The target is an L,D-transpeptidase catalytic domain-containing protein from Roseibacillus persicicus, possibly just one domain of it. Its site combined an exposed strand and neighbouring loops with a helix bearing both hydrophobic and charged side chains.

Target sequence: MERGKGAIEISLQDQRLTLRDDKGRTVIETDCSTGIDGRETPTGTFRIKEMIVDKRSNKYGKYVSKETGEVIVEKSWEVSQKPPGTEYLGIAMPYWMRLTWDGVGIHVGEFPKGYRTSFGCIRMPEEVQPLIYERSRLGMPVTVRL

Starting 76-residue minibinder: DEEEEELEETIEILRELFRRGEDKKPFSVRIGDVRVEHNGKEKPRYREEGNRVEFVLEDENGRVVQRIVLERRRRR

Predicted starting complex, target first:
């Protein structure tokens, strides 16, 4: 498969992601995990808008001590103010591929098989997402279906 | 030849997958027509000899738990 000539399909019902080549043949098919009830991954056809190997979230993260590096607040979105003496460390989203400008994308993340677990993003196995990423390009179509 | 291109891409992806490290979560992936099931603890190895490429997962006792053999046609 030539890089970026394929398409990605995501089944919300099956919690699976498939990379297909330009002839519609399956190249890679794997488990994924999408948004929970109330934070559903949107359906539709998207184009990859951004690709970043070492993305960190600017919305979800933790506060760590500047002095010791210890985690002071595990979930930054659950507190109203940054604790004194801490810095924000966004949650890692390795091999980030953006679908929407309001924050939906595909990235490495841990999940139990068959369960929706995210706030809208598509979580991918650590061993598989780099294989998908290297065969993707900006503008490549991604279709999310029920 | 489309079948040969598919086979070579499958082999390439399997090499990349089998080169990656240890301490994994279990996963199940399909590459072309080949399914790889990894329990998170298995040791990967592969070997190429002539037209034959072999991918193997071994448990902690050295027992083969999955073997994938792919063979190219005799074309160059």
């Amino acid at each position: 498969m030539e890089r970026g000539k394929g398409a990605i399909e995501i089944s919300l019902q099956d919690q699976r992601l498939t990379l297909r080549d330009d002839k519609g043949r399956t190249v890679i098919e794997t488990d994924c995990s999408t948004g929970i009830d109330g934070r559903e991954t949107p359906t539709g056809t998207f184009r990859i808008k951004e690709m970043i190997v070492d993305k960190r979230s600017n919305k979800y993260g933790k506060y760590v001590s500047k002095e010791t590096g210890e985690v002071i607040v595990e979930k930054s979105w659950e507190v109203s103010q940054k604790p004194p003496g801490t810095e924000y460390l966004g949650i890692a989203m390795p091999y980030w591929m953006r679908l929407t400008w309001d924050g939906v994308g595909i990235h490495v993340g841990e999940f139990p098989k068959g369960y929706r677990t995210s706030f809208g993003c598509i979580r991918m196995p650590e061993e598989v997402q780099p294989l998908i990423y290297e065969r993707s390009r900006l503008g490549m179509p991604v279709t999310v279906r029920l | 030849d489309e079948e040969e291109e598919e086979l070579e891409e499958t082999i390439e992806i399997l090499r990349e997958l089998f080169r990656r490290g240890e301490d994994k979560k279990p996963f199940s992936v399909r590459i072309g027509d080949v399914r790889v099931e990894h329990n998170g603890k298995e040791k990967p190895r592969y070997r190429e000899e002539g037209n034959r490429v072999e991918f193997v997962l071994e448990d902690e006792n050295g027992r083969v738990v999955q073997r994938i053999v792919l063979e190219r046609r005799r074309r160059r």

All structures and binding changes here were computed by a model scoring predicted interfaces, and none was measured.

The binder's first helix lay across the target's R25, I28, L131 and R135, while its first strand ran alongside target residues V27 to E29. Every swap was made in the binder.

## Variant 1: V29M and R35Y

V29M with R35Y left the score about level, and neither was kept. Methionine extended the strand's contact from target V128 to I28 and L131, while tyrosine removed a positive charge near target R16. Both looked sensible chemically, yet the pair gained nothing.

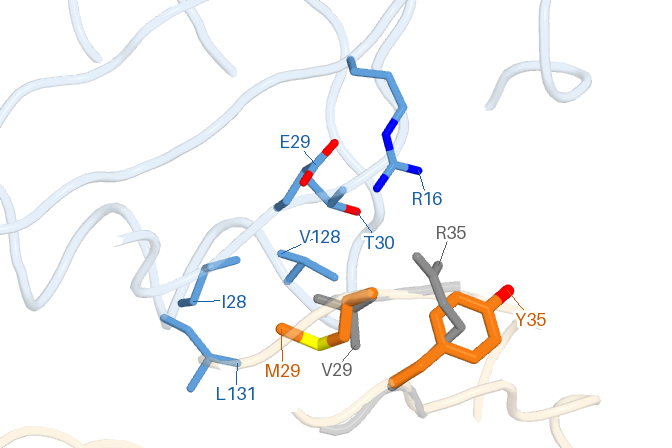
V29M and R35Y near target R16, I28, V128 and L131, with old side chains gray, new ones orange and target residues blue. Each close-up shows one of several predicted models, with close polar atoms joined by dashes; the text follows the consensus of the predictions, so the two can differ.

## Variant 2: E6Y

E6Y was superior by the score and became the running best. Glutamate had formed a salt bridge with target R25. Tyrosine still packed against that arginine and also hydrogen-bonded to the target's T26 backbone, while binder I31 settled against target I28. An aromatic face suits arginine's flat guanidinium group, and this pairing, anchored by the hydroxyl, probably outweighed the lost charge.

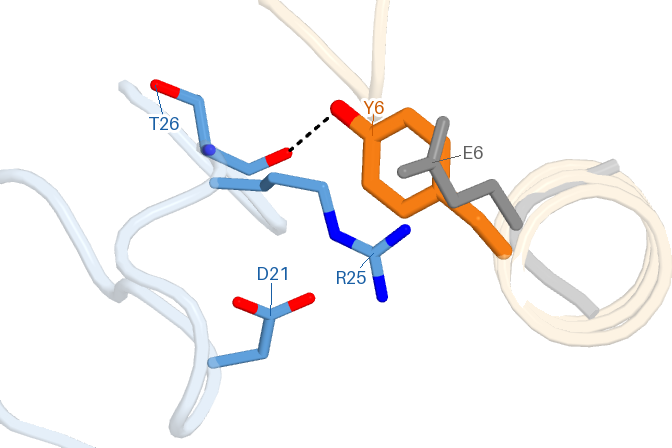
E6Y beside target D21, R25 and T26.

## Variant 3: V34F

The score hardly moved with V34F, which was dropped. Neither side chain on this second strand made steady contact with the target.

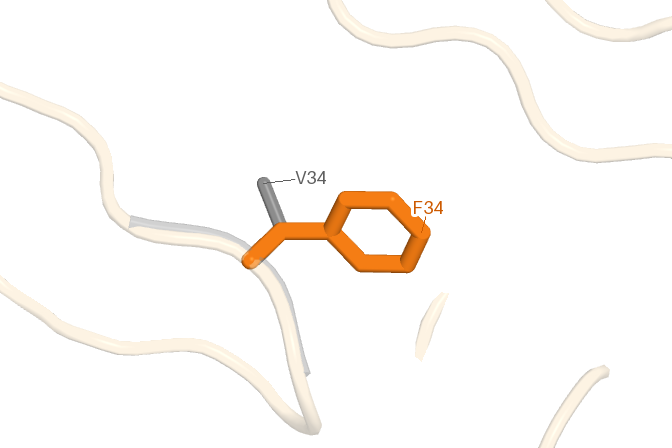
V34F, with no target residue close enough to draw.

## Variant 4: R30N and I31P

Together, R30N and I31P were far inferior by the score and were discarded. Binder R30 had touched target T26 and paired backbone to backbone with E29, while I31 rested on target I28. The variant could not be placed reliably on the target. Proline lacks an amide hydrogen and distorts strands, so it may have broken the pairing, though neither swap was tested alone.

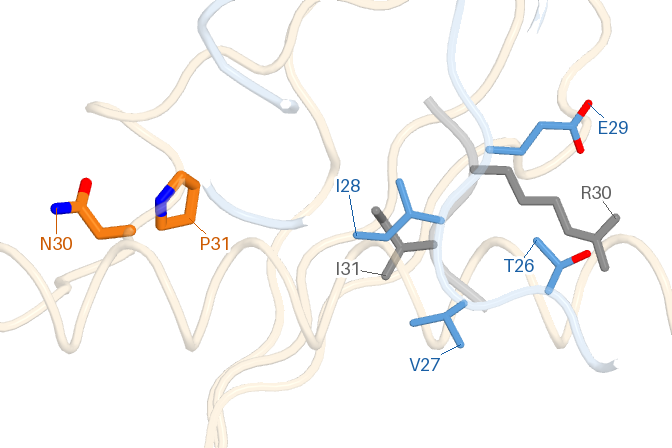
R30N and I31P, laid onto the earlier design's pose, near target T26 to E29.

## Variant 5: E3Y and Y6N

E3Y plus Y6N proved inferior to the running best and was set aside. Binder position 3 lost its salt bridge to target R25. N6 could hydrogen-bond to that arginine, but gave up the ring packing and the bond to target T26. Either swap could have been costly.

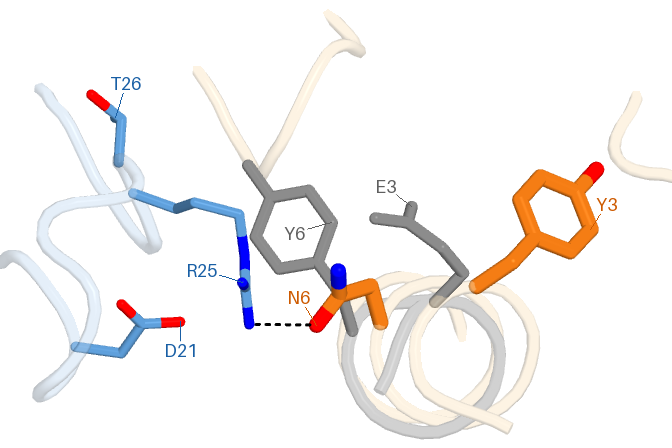
Y6N and E3Y near target D21, R25 and T26.

## Variant 6: E2D

E2D scored much like the running best and was not retained. Aspartate stayed against target K23, adding a salt bridge to it and a backbone hydrogen bond with R25. Such exposed contacts at a helix tip may be worth little.

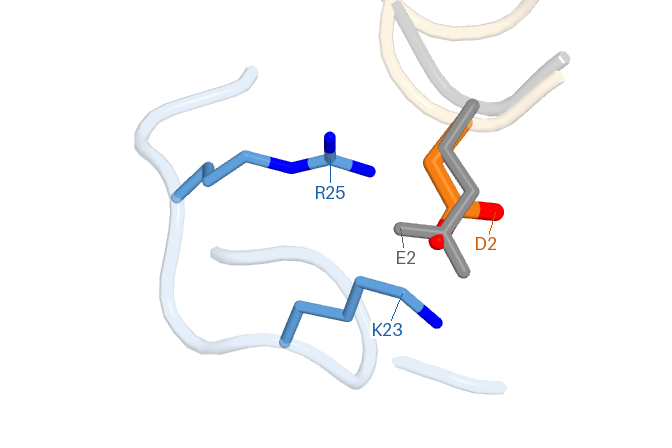
E2D beside target K23 and R25.

## Variant 7: S28T

S28T made no real difference to the score, so serine stayed. Threonine generally suits strands, but here, like serine, it only grazed target E29, T30 and D31.

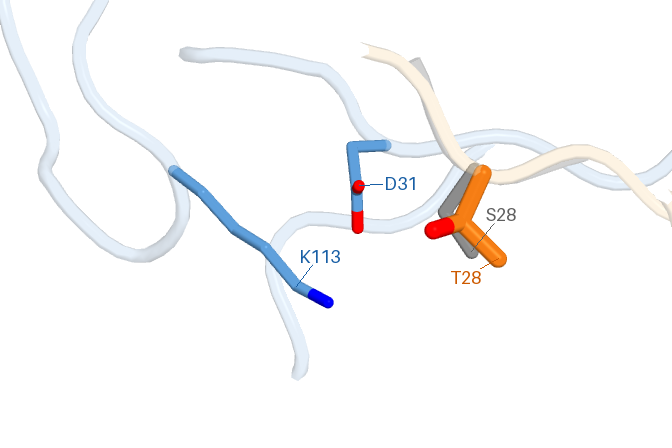
S28T near target D31 and K113.

## Variant 8: I13F

By the score, I13F was far inferior, and it was rejected. Isoleucine had sat against target I28 and R135. Phenylalanine also reached V27 and L131, but binder I31 lost its hold on target I28. The ring was probably too bulky, crowding the region where the binder's helix and strand met the target.

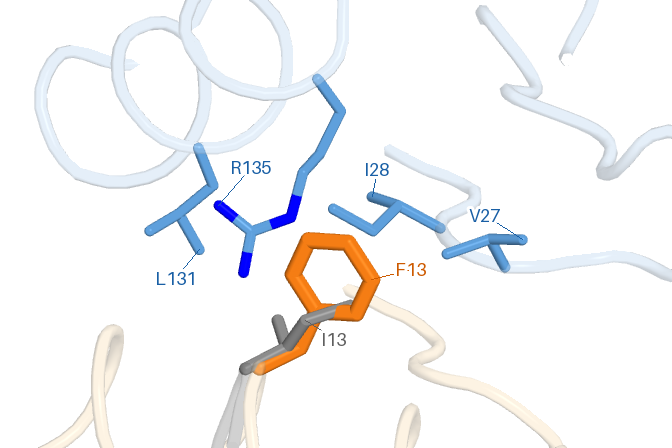
I13F among target V27, I28, L131 and R135.

## Variant 9: E2D and I13L

E2D with I13L came out roughly even, and the running best stood. D2 again formed a salt bridge with target K23. Leucine kept isoleucine's contacts and added target L131 without dislodging binder I31, suggesting that this space accepted an aliphatic side chain of the same size.

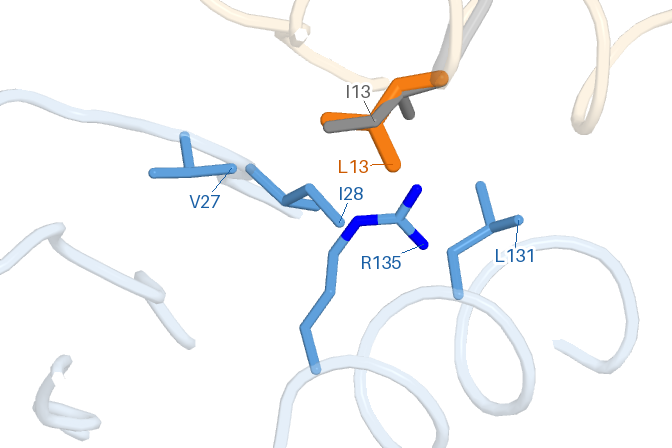
I13L among target V27, I28, L131 and R135.

## Variant 10: R20K

R20K was neither superior nor inferior and was left behind. Arginine had only brushed target E127 and P130, and lysine made no lasting contact, so little was at stake.

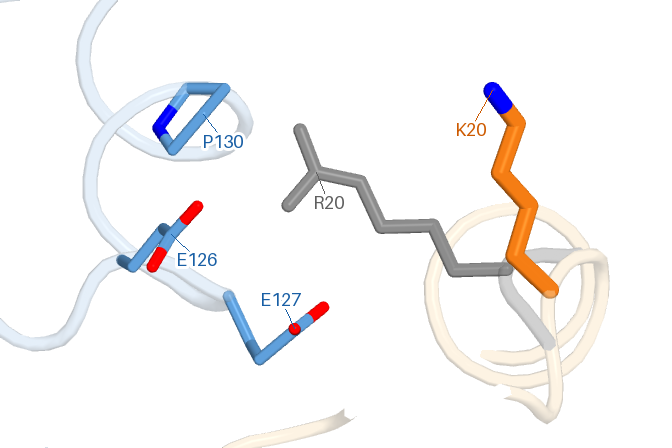
R20K near target E126, E127 and P130.

## Variant 11: E2D and S28T

Combining E2D and S28T left the score essentially unchanged, and neither was adopted. D2 paired with target K23, while T28 remained at the margin of target E29 to D31 and K113. The swaps were as neutral together as apart.

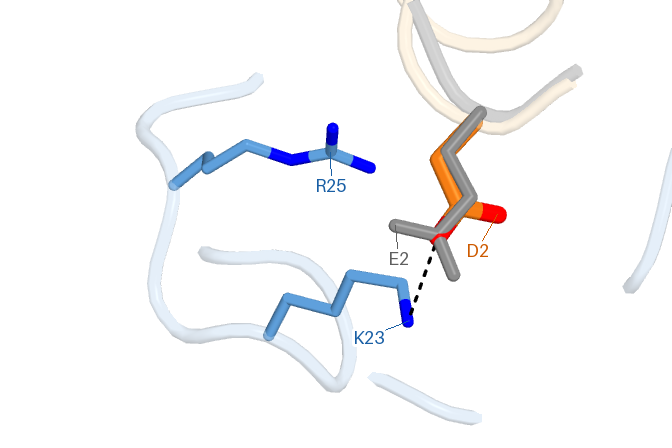
E2D beside target K23 and R25.

## Variant 12: K24N

K24N about tied with the running best and went no further. The shorter asparagine largely withdrew from target E127, so lysine's packing there apparently contributed little.

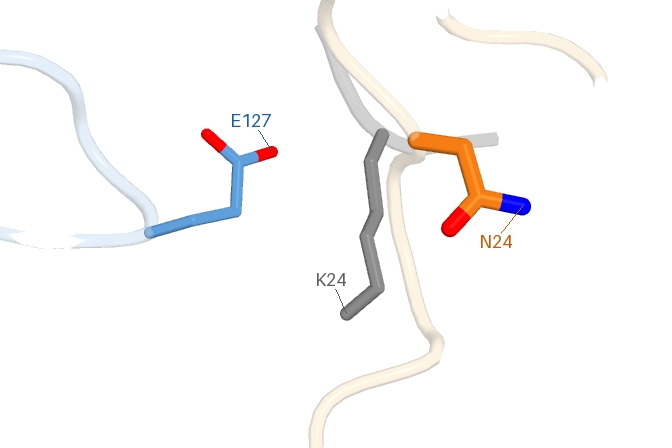
K24N beside target E127.

## Variant 13: K25Y and R30Y

The score ranked K25Y with R30Y as inferior, and both were dropped. Binder K25 had formed salt bridges with target E110 and E126 and a backbone hydrogen bond with E127, all of which vanished. Y30 preserved the strand pairing but packed against target E29 instead of T26. Losing a positive charge beside the acidic loop was a plausible cause, but could not be separated from R30Y.

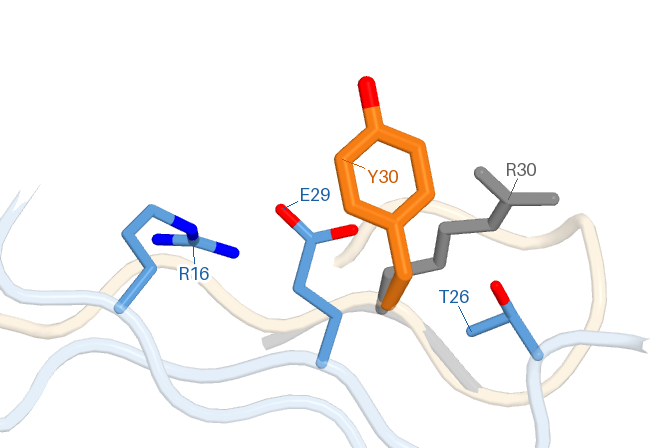
R30Y near target R16, T26 and E29.

## Variant 14: F27M

With F27M the score held about steady, and phenylalanine stayed. The ring had rested on target E127, whereas methionine only skimmed E127 and V128. Binder R20 now leaned on E127, perhaps compensating.

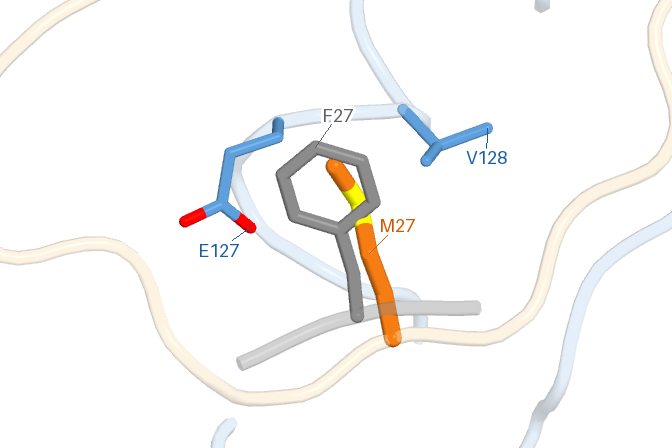
F27M beside target E127 and V128.

## Variant 15: E3G and Y6W

E3G with Y6W was inferior by the score and was not carried forward. Glycine gave up the salt bridge to target R25 and may have loosened the helix. Tryptophan still covered R25 but, lacking tyrosine's hydroxyl, made no bond to the target's T26 backbone. As in variant 5, positions 3 and 6 changed together, leaving the cause uncertain.

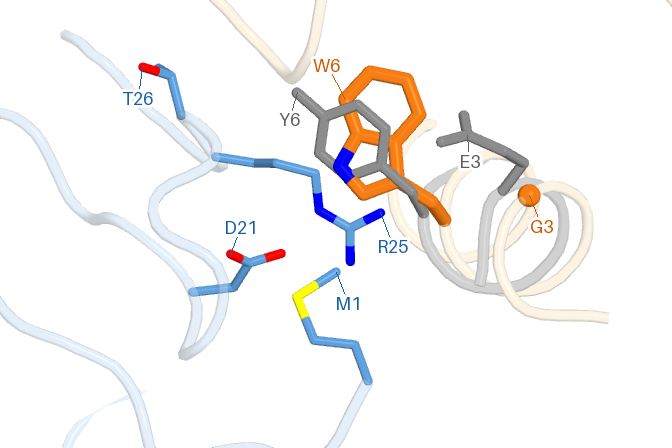
Y6W and E3G near target M1, D21, R25 and T26.

## Variant 16: F27K and G32Y

The pair F27K and G32Y scored as inferior and was abandoned. K27 gained a salt bridge to target E127. Y32 kept glycine's backbone bond to target V27, added one to T26, and packed against R25 and V27. However, binder Y6 lost its bond to T26, and binder E3 and E16 lost their salt bridges to target R25 and R135. The new ring may have nudged the helix aside.

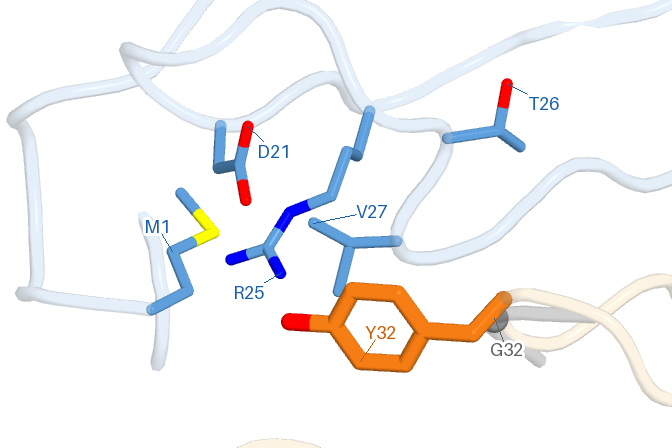
G32Y near target M1, D21, R25, T26 and V27.

## Variant 17: G21L and S28T

G21L with S28T was superior by the score, and both entered the running best. Where glycine had made no steady contact, leucine packed against target E127, and binder R20 and E22 also engaged that residue. T28 now paired backbone to backbone with target D31 and hydrogen-bonded to R16 and K113, although binder K25 lost its salt bridges. Since S28T alone had been neutral, leucine probably helped seat the loop and strand, either by itself or in cooperation with threonine.

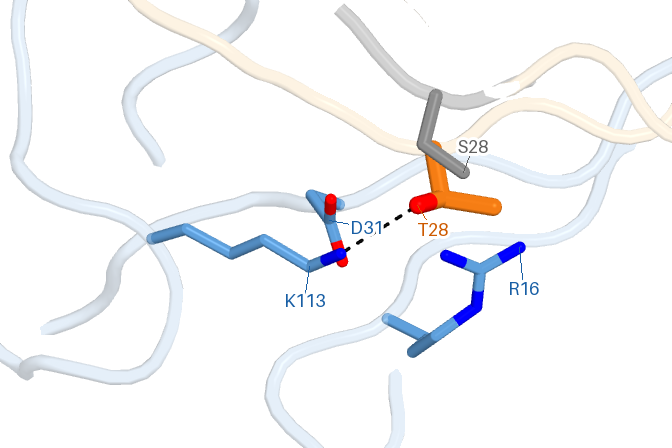
S28T beside target R16, D31 and K113.

## What the target wants

The best design overall carried E6Y, G21L and S28T. It was far superior to the start by the score, with a confidently predicted interface.

Final sequence: DEEEEYLEETIEILRELFRRLEDKKPFTVRIGDVRVEHNGKEKPRYREEGNRVEFVLEDENGRVVQRIVLERRRRR

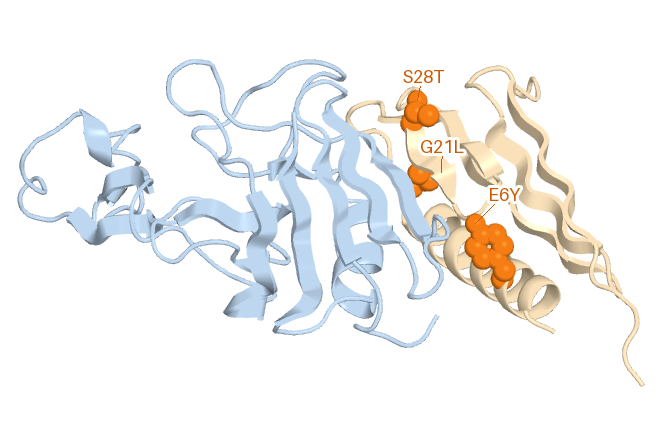
The final complex, with the target pale blue, the binder pale orange and side chains that differ from the start as orange spheres.

The predictions favor a binder strand, from position 28 to 32, whose backbone pairs with target V27, E29 and D31, with binder V29 and I31 covering target V128 and I28. Along the helix, they favor tyrosine at 6 for target R25 and the T26 backbone, and isoleucine or leucine at 13. Binder E16 and L17 supplied an acid for target R135 and a hydrophobic partner for L131. In the following loop, leucine at 21 against target E127 was favored in combination with threonine at 28.

The conservative swaps at binder positions 2, 20 and 24, and methionine at 27, mattered little. The predictions argue against phenylalanine at 13 and, less certainly because the swaps came in pairs, against proline in the pairing strand, a bulky residue at 32, or replacing Y6. Extra contacts alone did not ensure stronger predicted binding, particularly when existing ones were displaced.